# Mutations in a minibinder against an SprT-like domain-containing protein

The target, an SprT-like domain-containing protein from the Terrabacteria group: MPLAADQPELDRLLRRYLGRLSLPSDRLRVTTDRAVFAGWVGRRVDAAIGGAYAYLRGTDDHAILINLERIDLARENALEVVVAEELLHMRDRLDGDLRRHARHGHDRIAVRVAELTGATLDEIRAALLPPVRRRLRYLYQCPTCGVQVPRRVRGTWSCGRCAKRFDPHHVLRLVEDRGPAPVRGRGRPTSAL

The starting 63-residue minibinder: MLSEEDREFVREYARILVKEGIDVDDLVDAVWDYIDNKGLSEDDFYEVYEIMSEEARRLGVKV

Structure prediction before any mutation:
């Protein structure tokens, strides 16, 4: 049974690394939807992460998020690196080595991902940066110098041209709101991967 | 890598966002807006994000 039926390349990578890590798949859940994963774990999930792993104590299931909203699939090996990392967390859980991750931080996991995938540390770093950008909805203008600056998030901004640090005398004025993004159609959109 | 002075500019900005009630789901895009505003590169994304997240948590936001 496919682990990611809508995502053939993801399903292929999952099966590859489950095999390489000698991991069972019978109690593994995978989603590409951050909200679905948040429902499984019962808590908010950070929008900036590329992937997540959780053990679901109530059902004894392993849950993995591959957060396609934040993975740039044009980057070489980006999907593979994220898959490998999350399955390494599952391997560590099954081995009872939860303290290794907490004590050693990201540097140790990146080395293990490199050894597992054959990617260099630079390729791993590049694969995880940066998150995908939202469109520029808002246009602001400095009332002093007239510069116009597009923004994604509504907020209070100070003109960087007039002052290096935040300066309340040069707060930008909102001059256009292009409105929310157009409706994309029926059903929940997923990345076309 | 940001200087300590530049890191404090990020913290100032984060405090303003928190005072205005930023939706934590928008924080990623607020970082992109900061990067654009300061002429930083995309390589600075996670450093800026970590600084903003830490400051927001210090002020009681669940990031």
């Amino acid at each position: 049974m496919p682990l990611a039926a809508d995502q053939p390349e993801l399903d292929r990578l999952l099966r590859r690394y489950l095999g390489r890590l000698s991991l069972p798949s019978d109690r593994l859940r995978v989603t590409t939807d951050r909200a679905v994963f948040a429902g499984w774990v019962g808590r908010r999930v950070d929008a900036a992460i590329g992937g997540a792993y959780a053990y679901l104590r109530g059902t004894d299931d392993h849950a993995i998020l591959i957060n396609l909203e934040r993975i740039d699939l044009a980057r070489e090996n980006a999907l593979e690196v994220v898959v490998a990392e999350e399955l390494l967390h599952m391997r560590d859980r099954l081995d009872g080595d939860l303290r290794r991750h907490a004590r050693h931080g990201h540097d140790r996991i990146a080395v293990r991902v490199a050894e597992l995938t054959g990617a260099t540390l630079d390729e791993i770093r590049a694969a995880l940066l940066p998150p995908v950008r939202r469109r520029l909805r808002y246009l602001y203008q400095c009332p002093t110098c007239g510069v116009q600056v597009p923004r994604r998030v509504r907020g209070t901004w100070s003109c960087g041209r007039c002052a290096k640090r935040f300066d309340p005398h040069h707060v930008l004025r909102l001059v256009e709101d292009r409105g929310p993004a157009p409706v994309r159609g029926r059903g929940r959109p997923t990345s076309a991967l | 890598m940001l200087s300590e002075e530049d890191r404090e500019f990020v913290r100032e900005y984060a405090r303003i966002l928190v005072k205005e009630g930023i939706d934590v789901d928008d924080l990623v895009d607020a970082v992109w807006d900061y990067i654009d505003n300061k002429g930083l590169s995309e390589d600075d994304f996670y450093e800026v994000y970590e600084i903003m997240s830490e400051e927001a948590r210090r002020l009681g936001v669940k990031v």

The site was rich in arginine. Binder helix 1 lay along target Trp157 and Lys164 to Phe166, helix 2 presented aspartates to target Arg34, Arg44, Arg134 and Arg152, and helix 3 met the target loop around Leu129 and Pro130. All structures and binding outcomes described here were computed, and none came from an assay. Each candidate was made from the incumbent, the best design up to that point, and compared with it.

## Trp32Tyr

Consider Trp32Tyr, in helix 2, which improved predicted binding. The tryptophan had rested against target Pro130, Arg133 and Arg152 and hydrogen-bonded to the Pro131 backbone. Tyrosine bonded to the Pro130 backbone instead and touched Val132, while the backbone of binder Asp25 gained bonds to target Arg70 and Arg133. The smaller ring may have seated helix 2 better. This candidate became the incumbent.

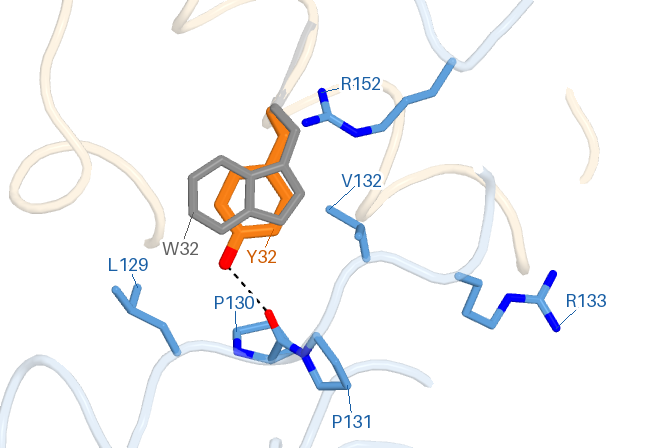
Trp32Tyr near target Pro130 to Arg133 and Arg152, with the old side chain gray, the new one orange and target residues blue. In every panel, a dashed line is a polar contact in that particular model; only those that persist from model to model count as bonds in the text.

## Glu12Gln

Following Glu12Gln, in helix 1, the binder was predicted to bind about as strongly as before. The neutral amide gave up a salt bridge to target Arg165 but still touched Phe166, suggesting that this charge pair contributed little. The incumbent stayed.

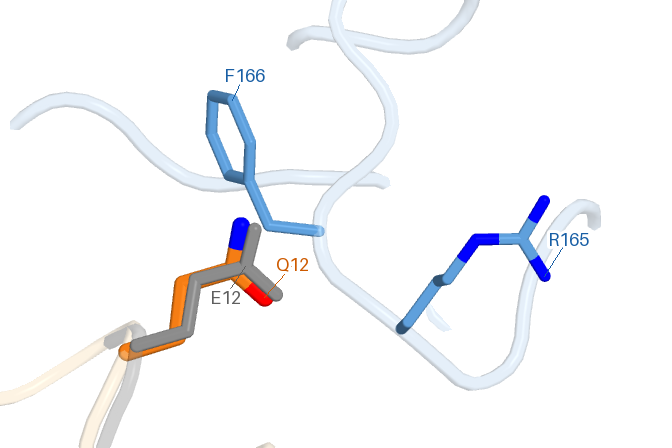
Glu12Gln beside target Arg165 and Phe166.

## Tyr46Ser

Tyr46Ser, in helix 3, appeared detrimental to predicted binding. Tyrosine had covered target Leu128, Leu129 and Pro130 and hydrogen-bonded to the Leu128 backbone. Serine, although it also carries a hydroxyl, made no lasting contact and was presumably too short. It was not kept.

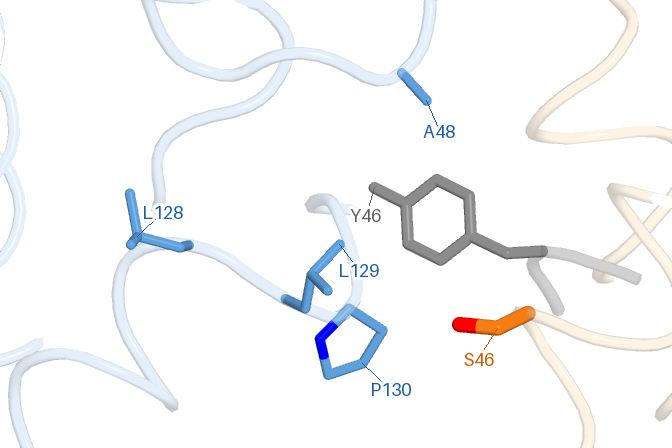
Tyr46Ser with target Ala48 and Leu128 to Pro130.

## Asn37Thr and Phe45Val

For the variant with Asn37Thr and Phe45Val, modelled binding deteriorated sharply. In helix 2, Asn37 had hydrogen-bonded to target Arg151 and the backbones of Ser158 and Gly160, whereas threonine only grazed Arg151. In helix 3, Phe45 had lain against target Leu129 and Pro130, whereas valine met Pro131. The binder also shifted on the target. Either mutation could have been responsible, and both were discarded.

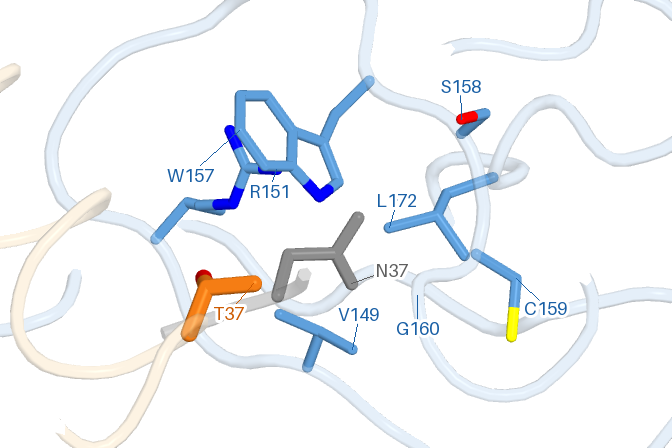
Asn37Thr near target Arg151 and Trp157 to Gly160.

## Phe45Lys

Consider Phe45Lys, which greatly worsened predicted binding and was rejected. The complex could no longer be modelled reliably. A flexible, charged chain was probably a poor substitute for the ring against nonpolar target Leu129 and Pro130.

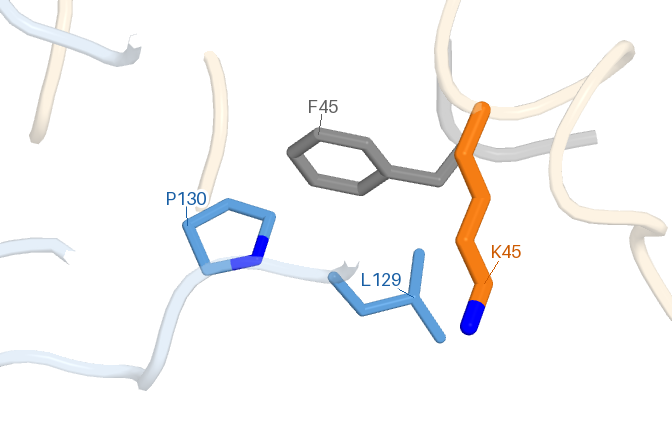
Phe45Lys, laid onto the earlier design's pose, beside target Leu129 and Pro130.

## Tyr13Val

Following Tyr13Val, in helix 1, the binder was expected to bind much more weakly. Tyrosine had leaned on target Trp157, which valine scarcely reached. The binder moved, and its Glu12 lost the salt bridge to target Arg165. Contact between the aromatic rings may have helped to position helix 1, and Tyr13 was retained.

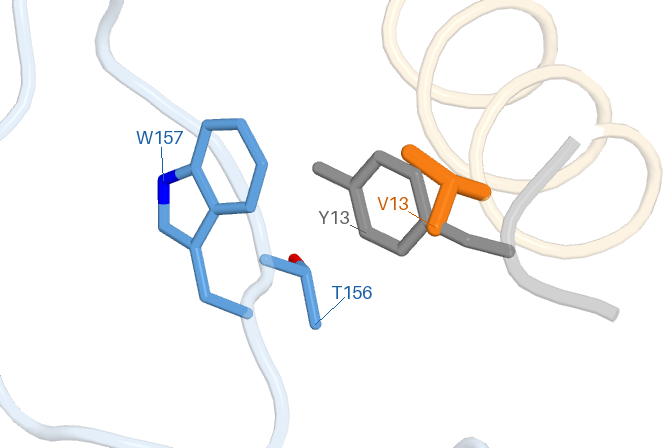
Tyr13Val beside target Thr156 and Trp157.

## Asp25Met

Asp25Met, in helix 2, appeared highly detrimental to modelled binding and was dropped. The backbone of Asp25 had bonded to target Arg70 and Arg133, but methionine merely brushed Arg44 in a displaced complex. Since methionine has the same backbone, those bonds alone did not explain the result. A negative charge may have been needed among so many arginines.

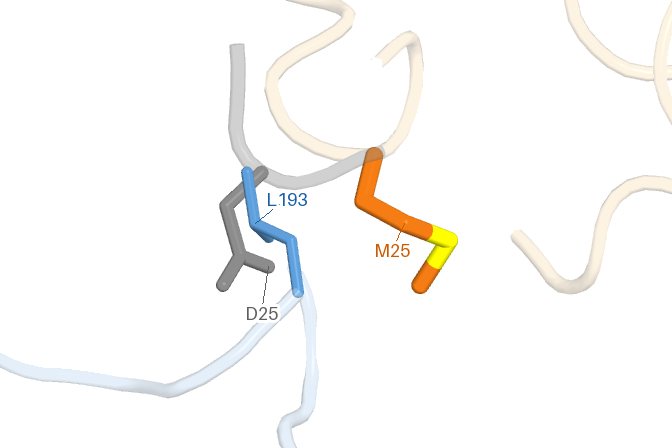
Asp25Met with target Leu193, the old binder laid onto the new pose.

## Phe45Ile

For the Phe45Ile variant, predicted binding fell steeply, and no dependable arrangement of the complex emerged. Isoleucine is hydrophobic, so the contact with target Leu129 and Pro130 seemingly also required the reach or flat shape of phenylalanine. The incumbent was unchanged.

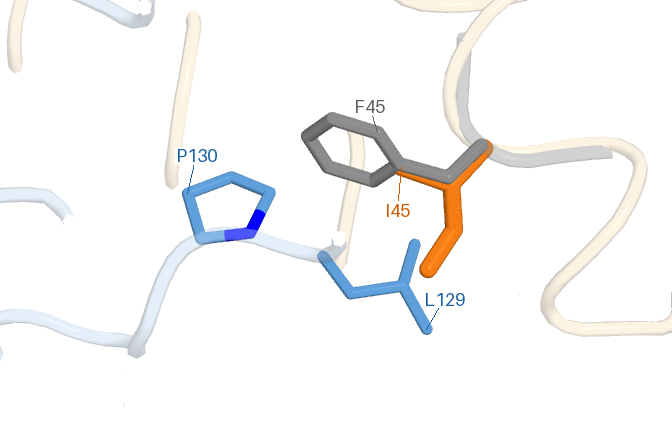
Phe45Ile, laid onto the earlier design's pose, beside target Leu129 and Pro130.

## Tyr13Gln and Ala30Thr

Consider Tyr13Gln with Ala30Thr, a pair that made predicted binding far worse and left the binder's placement uncertain. Glutamine removed the ring next to target Trp157, while threonine added bulk in helix 2, where alanine had lightly touched Val153 and Trp157. The result agreed with Tyr13Val, but the two effects could not be separated. Neither mutation was kept.

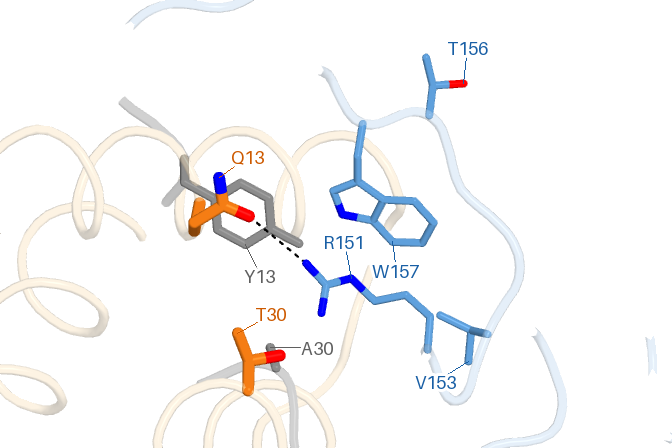
Tyr13Gln and Ala30Thr near target Arg151, Val153, Thr156 and Trp157.

## Tyr32Phe

Following Tyr32Phe, the binder was predicted to bind more weakly. Phenylalanine contacted target Pro130, Pro131, Arg133 and Arg152, but the hydrogen bond to the Pro130 backbone disappeared with the hydroxyl. Binder Asp25 also changed partners. The ring alone seemed insufficient, and tyrosine stayed.

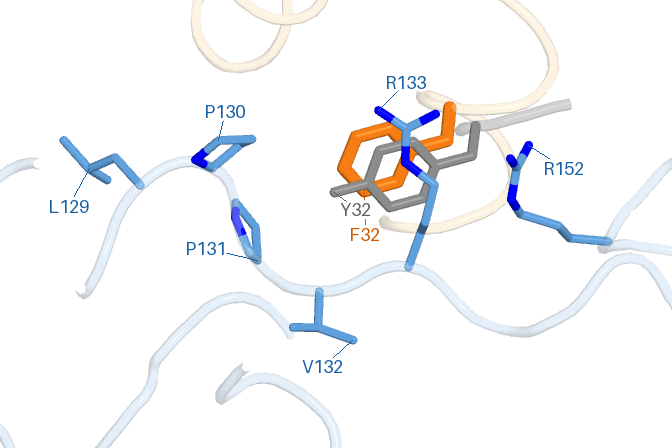
Tyr32Phe near target Leu129 to Arg133 and Arg152.

## Ala30Arg and Phe45Tyr

Ala30Arg together with Phe45Tyr appeared severely detrimental to predicted binding, yielding no trustworthy complex. Arginine put a long cation where alanine had sat near target Val153 and Trp157, and tyrosine added a hydroxyl to the ring facing Leu129 and Pro130. Either might have been poorly accommodated, and both were rejected.

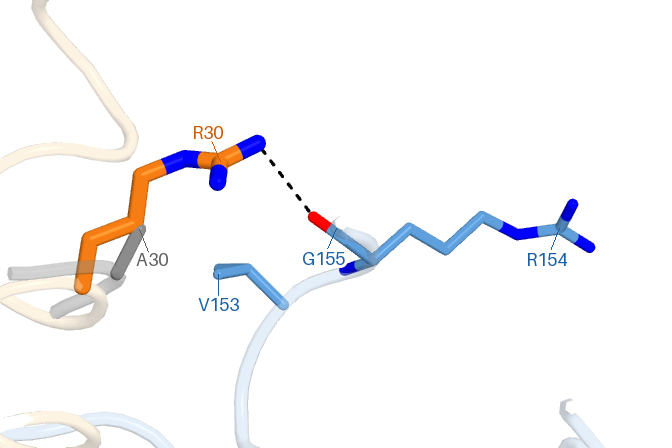
Ala30Arg beside target Val153, Arg154 and Gly155.

## Glu42His

For the Glu42His variant, in helix 3, modelled binding declined. Glutamate had formed a salt bridge with target Arg75 and rested against Leu129. Histidine lost the bridge and hardly met the leucine, either of which could have mattered. Glu42 was retained.

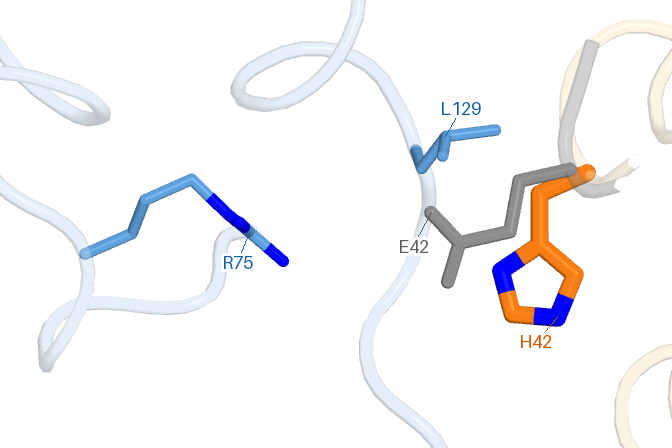
Glu42His with target Arg75 and Leu129.

## Glu12Met and Asp33Pro

Consider Glu12Met with Asp33Pro, which sharply worsened predicted binding and gave no credible placement. Methionine removed the charge facing target Arg165. Asp33 had formed a salt bridge with target Arg152, bonded to the backbones of Arg152 and Val153, and touched Arg151 and Trp157. Proline lacks that carboxylate and could have bent helix 2, making it the likelier cause, although it was not tested alone. The pair was discarded.

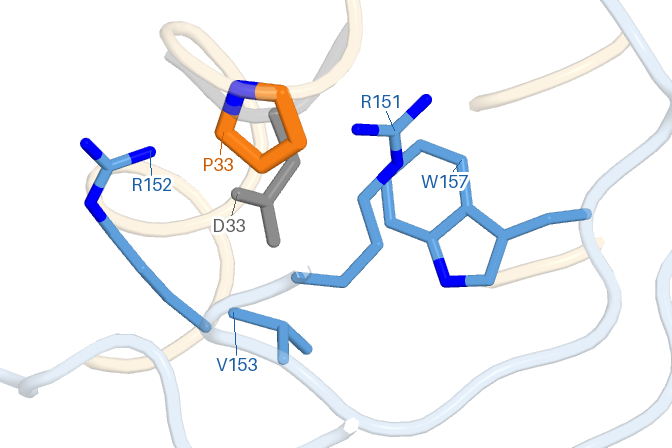
Asp33Pro, laid onto the earlier design's pose, near target Arg151 to Val153 and Trp157.

## Val28Pro and Asn37Gln

Following Val28Pro and Asn37Gln, both in helix 2, the binder was predicted to bind more strongly. Valine had touched target Ala48, Arg70 and Pro130, whereas proline settled against Ala47 and Ala48. Glutamine preserved the hydrogen bonds to target Arg151 and the Ser158 backbone, though not to Gly160. Binder Tyr49 gained a bond to the target Ala48 backbone, while Glu42 lost its bridge to Arg75. These exchanges did not clearly explain the gain or assign it to one mutation. Both entered the new incumbent.

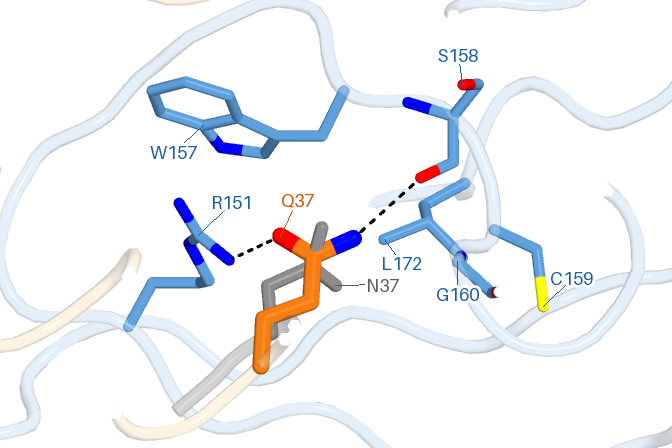
Asn37Gln near target Arg151 and Trp157 to Gly160.

## Lys62Gln

Lys62Gln, in the binder's C-terminal loop, appeared inconsequential for predicted binding. Lysine had touched target Arg44, and glutamine bonded to it through its own backbone, suggesting that the side chain mattered little. The mutation was not adopted.

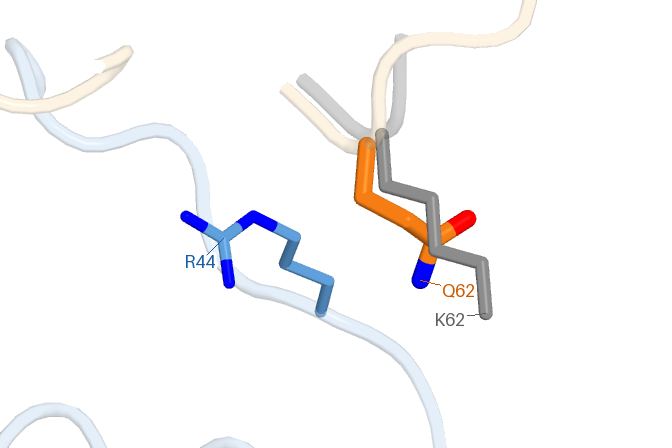
Lys62Gln beside target Arg44.

## Leu17Phe

For the Leu17Phe variant, in helix 1, modelled binding improved. Both residues lay against target Trp157, but the aromatic ring may have matched the indole better. Binder Gln37 also gained contact with target Gly160, and the bridge from binder Glu42 to Arg75 returned. This candidate became the incumbent.

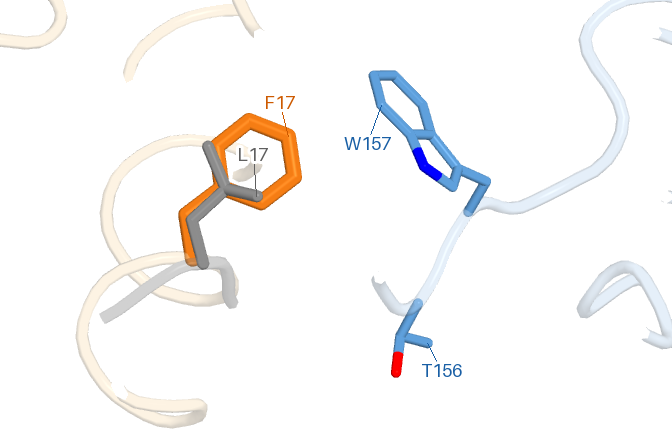
Leu17Phe beside target Thr156 and Trp157.

## Tyr46Leu

Consider Tyr46Leu, which worsened predicted binding. Leucine only skimmed target Leu129, giving up the bond to the Leu128 backbone and the contacts with Leu128 and Pro130. Hydrophobicity alone apparently could not replace the length, ring and hydroxyl of tyrosine, which was retained.

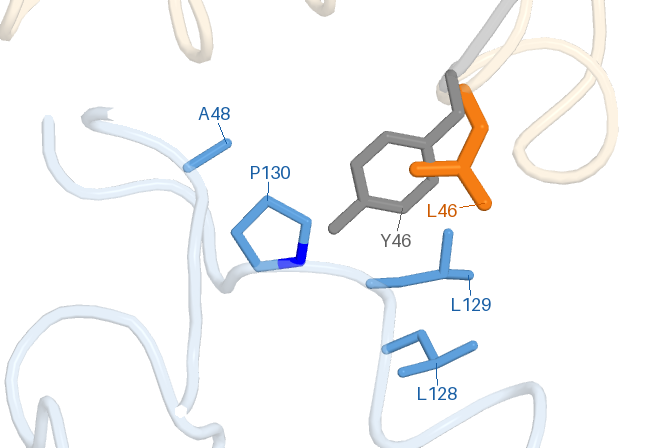
Tyr46Leu with target Ala48 and Leu128 to Pro130.

## Gln37His and Tyr46Ile

Following Gln37His and Tyr46Ile, the binder was expected to bind more weakly. Histidine kept the bond to target Arg151 and the contact with Trp157, but not that with Gly160. Isoleucine made no persistent contact where tyrosine had spanned target Leu128 to Pro130. The other Tyr46 variants pointed to isoleucine as the cause, without clearing histidine. Neither was kept.

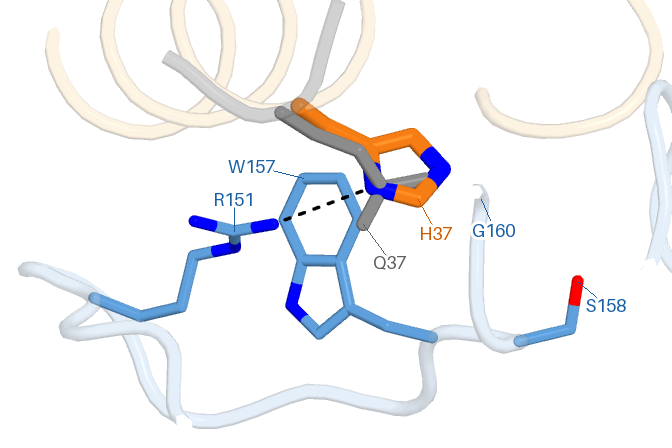
Gln37His near target Arg151, Trp157, Ser158 and Gly160.

## The best design

The best design overall carried Leu17Phe, Val28Pro, Trp32Tyr and Asn37Gln. It was predicted to bind far better than the starting design, and its interface was modelled with confidence.

Final sequence: MLSEEDREFVREYARIFVKEGIDVDDLPDAVYDYIDQKGLSEDDFYEVYEIMSEEARRLGVKV

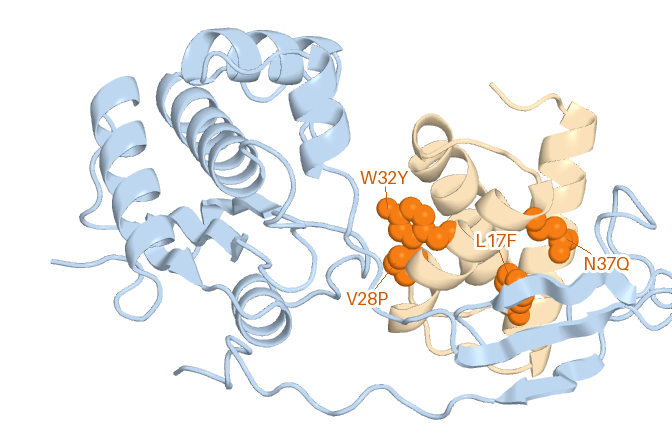
The final complex, with the target pale blue, the binder pale orange and side chains that differ from the start as orange spheres.

## What the predictions favored

The predictions favored aromatic side chains on two target patches. Around target Trp157, these were binder Tyr13, which also hydrogen-bonded to Ser158 in the final model, and Phe17. Along target Leu128 to Val132, they were binder Phe45, Tyr32 and Tyr46, with both tyrosines bonding to the target backbone.

Acidic residues suited the surrounding arginines. In the final model, binder Asp25 paired with target Arg34, Asp33 with Arg152, and Glu42 with Arg75. Of these, only positions 25 and 42 were mutated alone, and both preferred the acid. Binder Pro28, against target Ala47 and Ala48, and Gln37, bonded to Arg151, were favored as a pair. Binder positions 12 and 62 each tolerated glutamine.

The predictions argued against smaller or nonaromatic residues at binder positions 13, 45 and 46, even hydrophobic ones, and against removing the hydroxyl at 32 or the charge at 25 or 42. Larger residues at 30 and proline at 33 also looked unfavorable, although each was seen only alongside another mutation.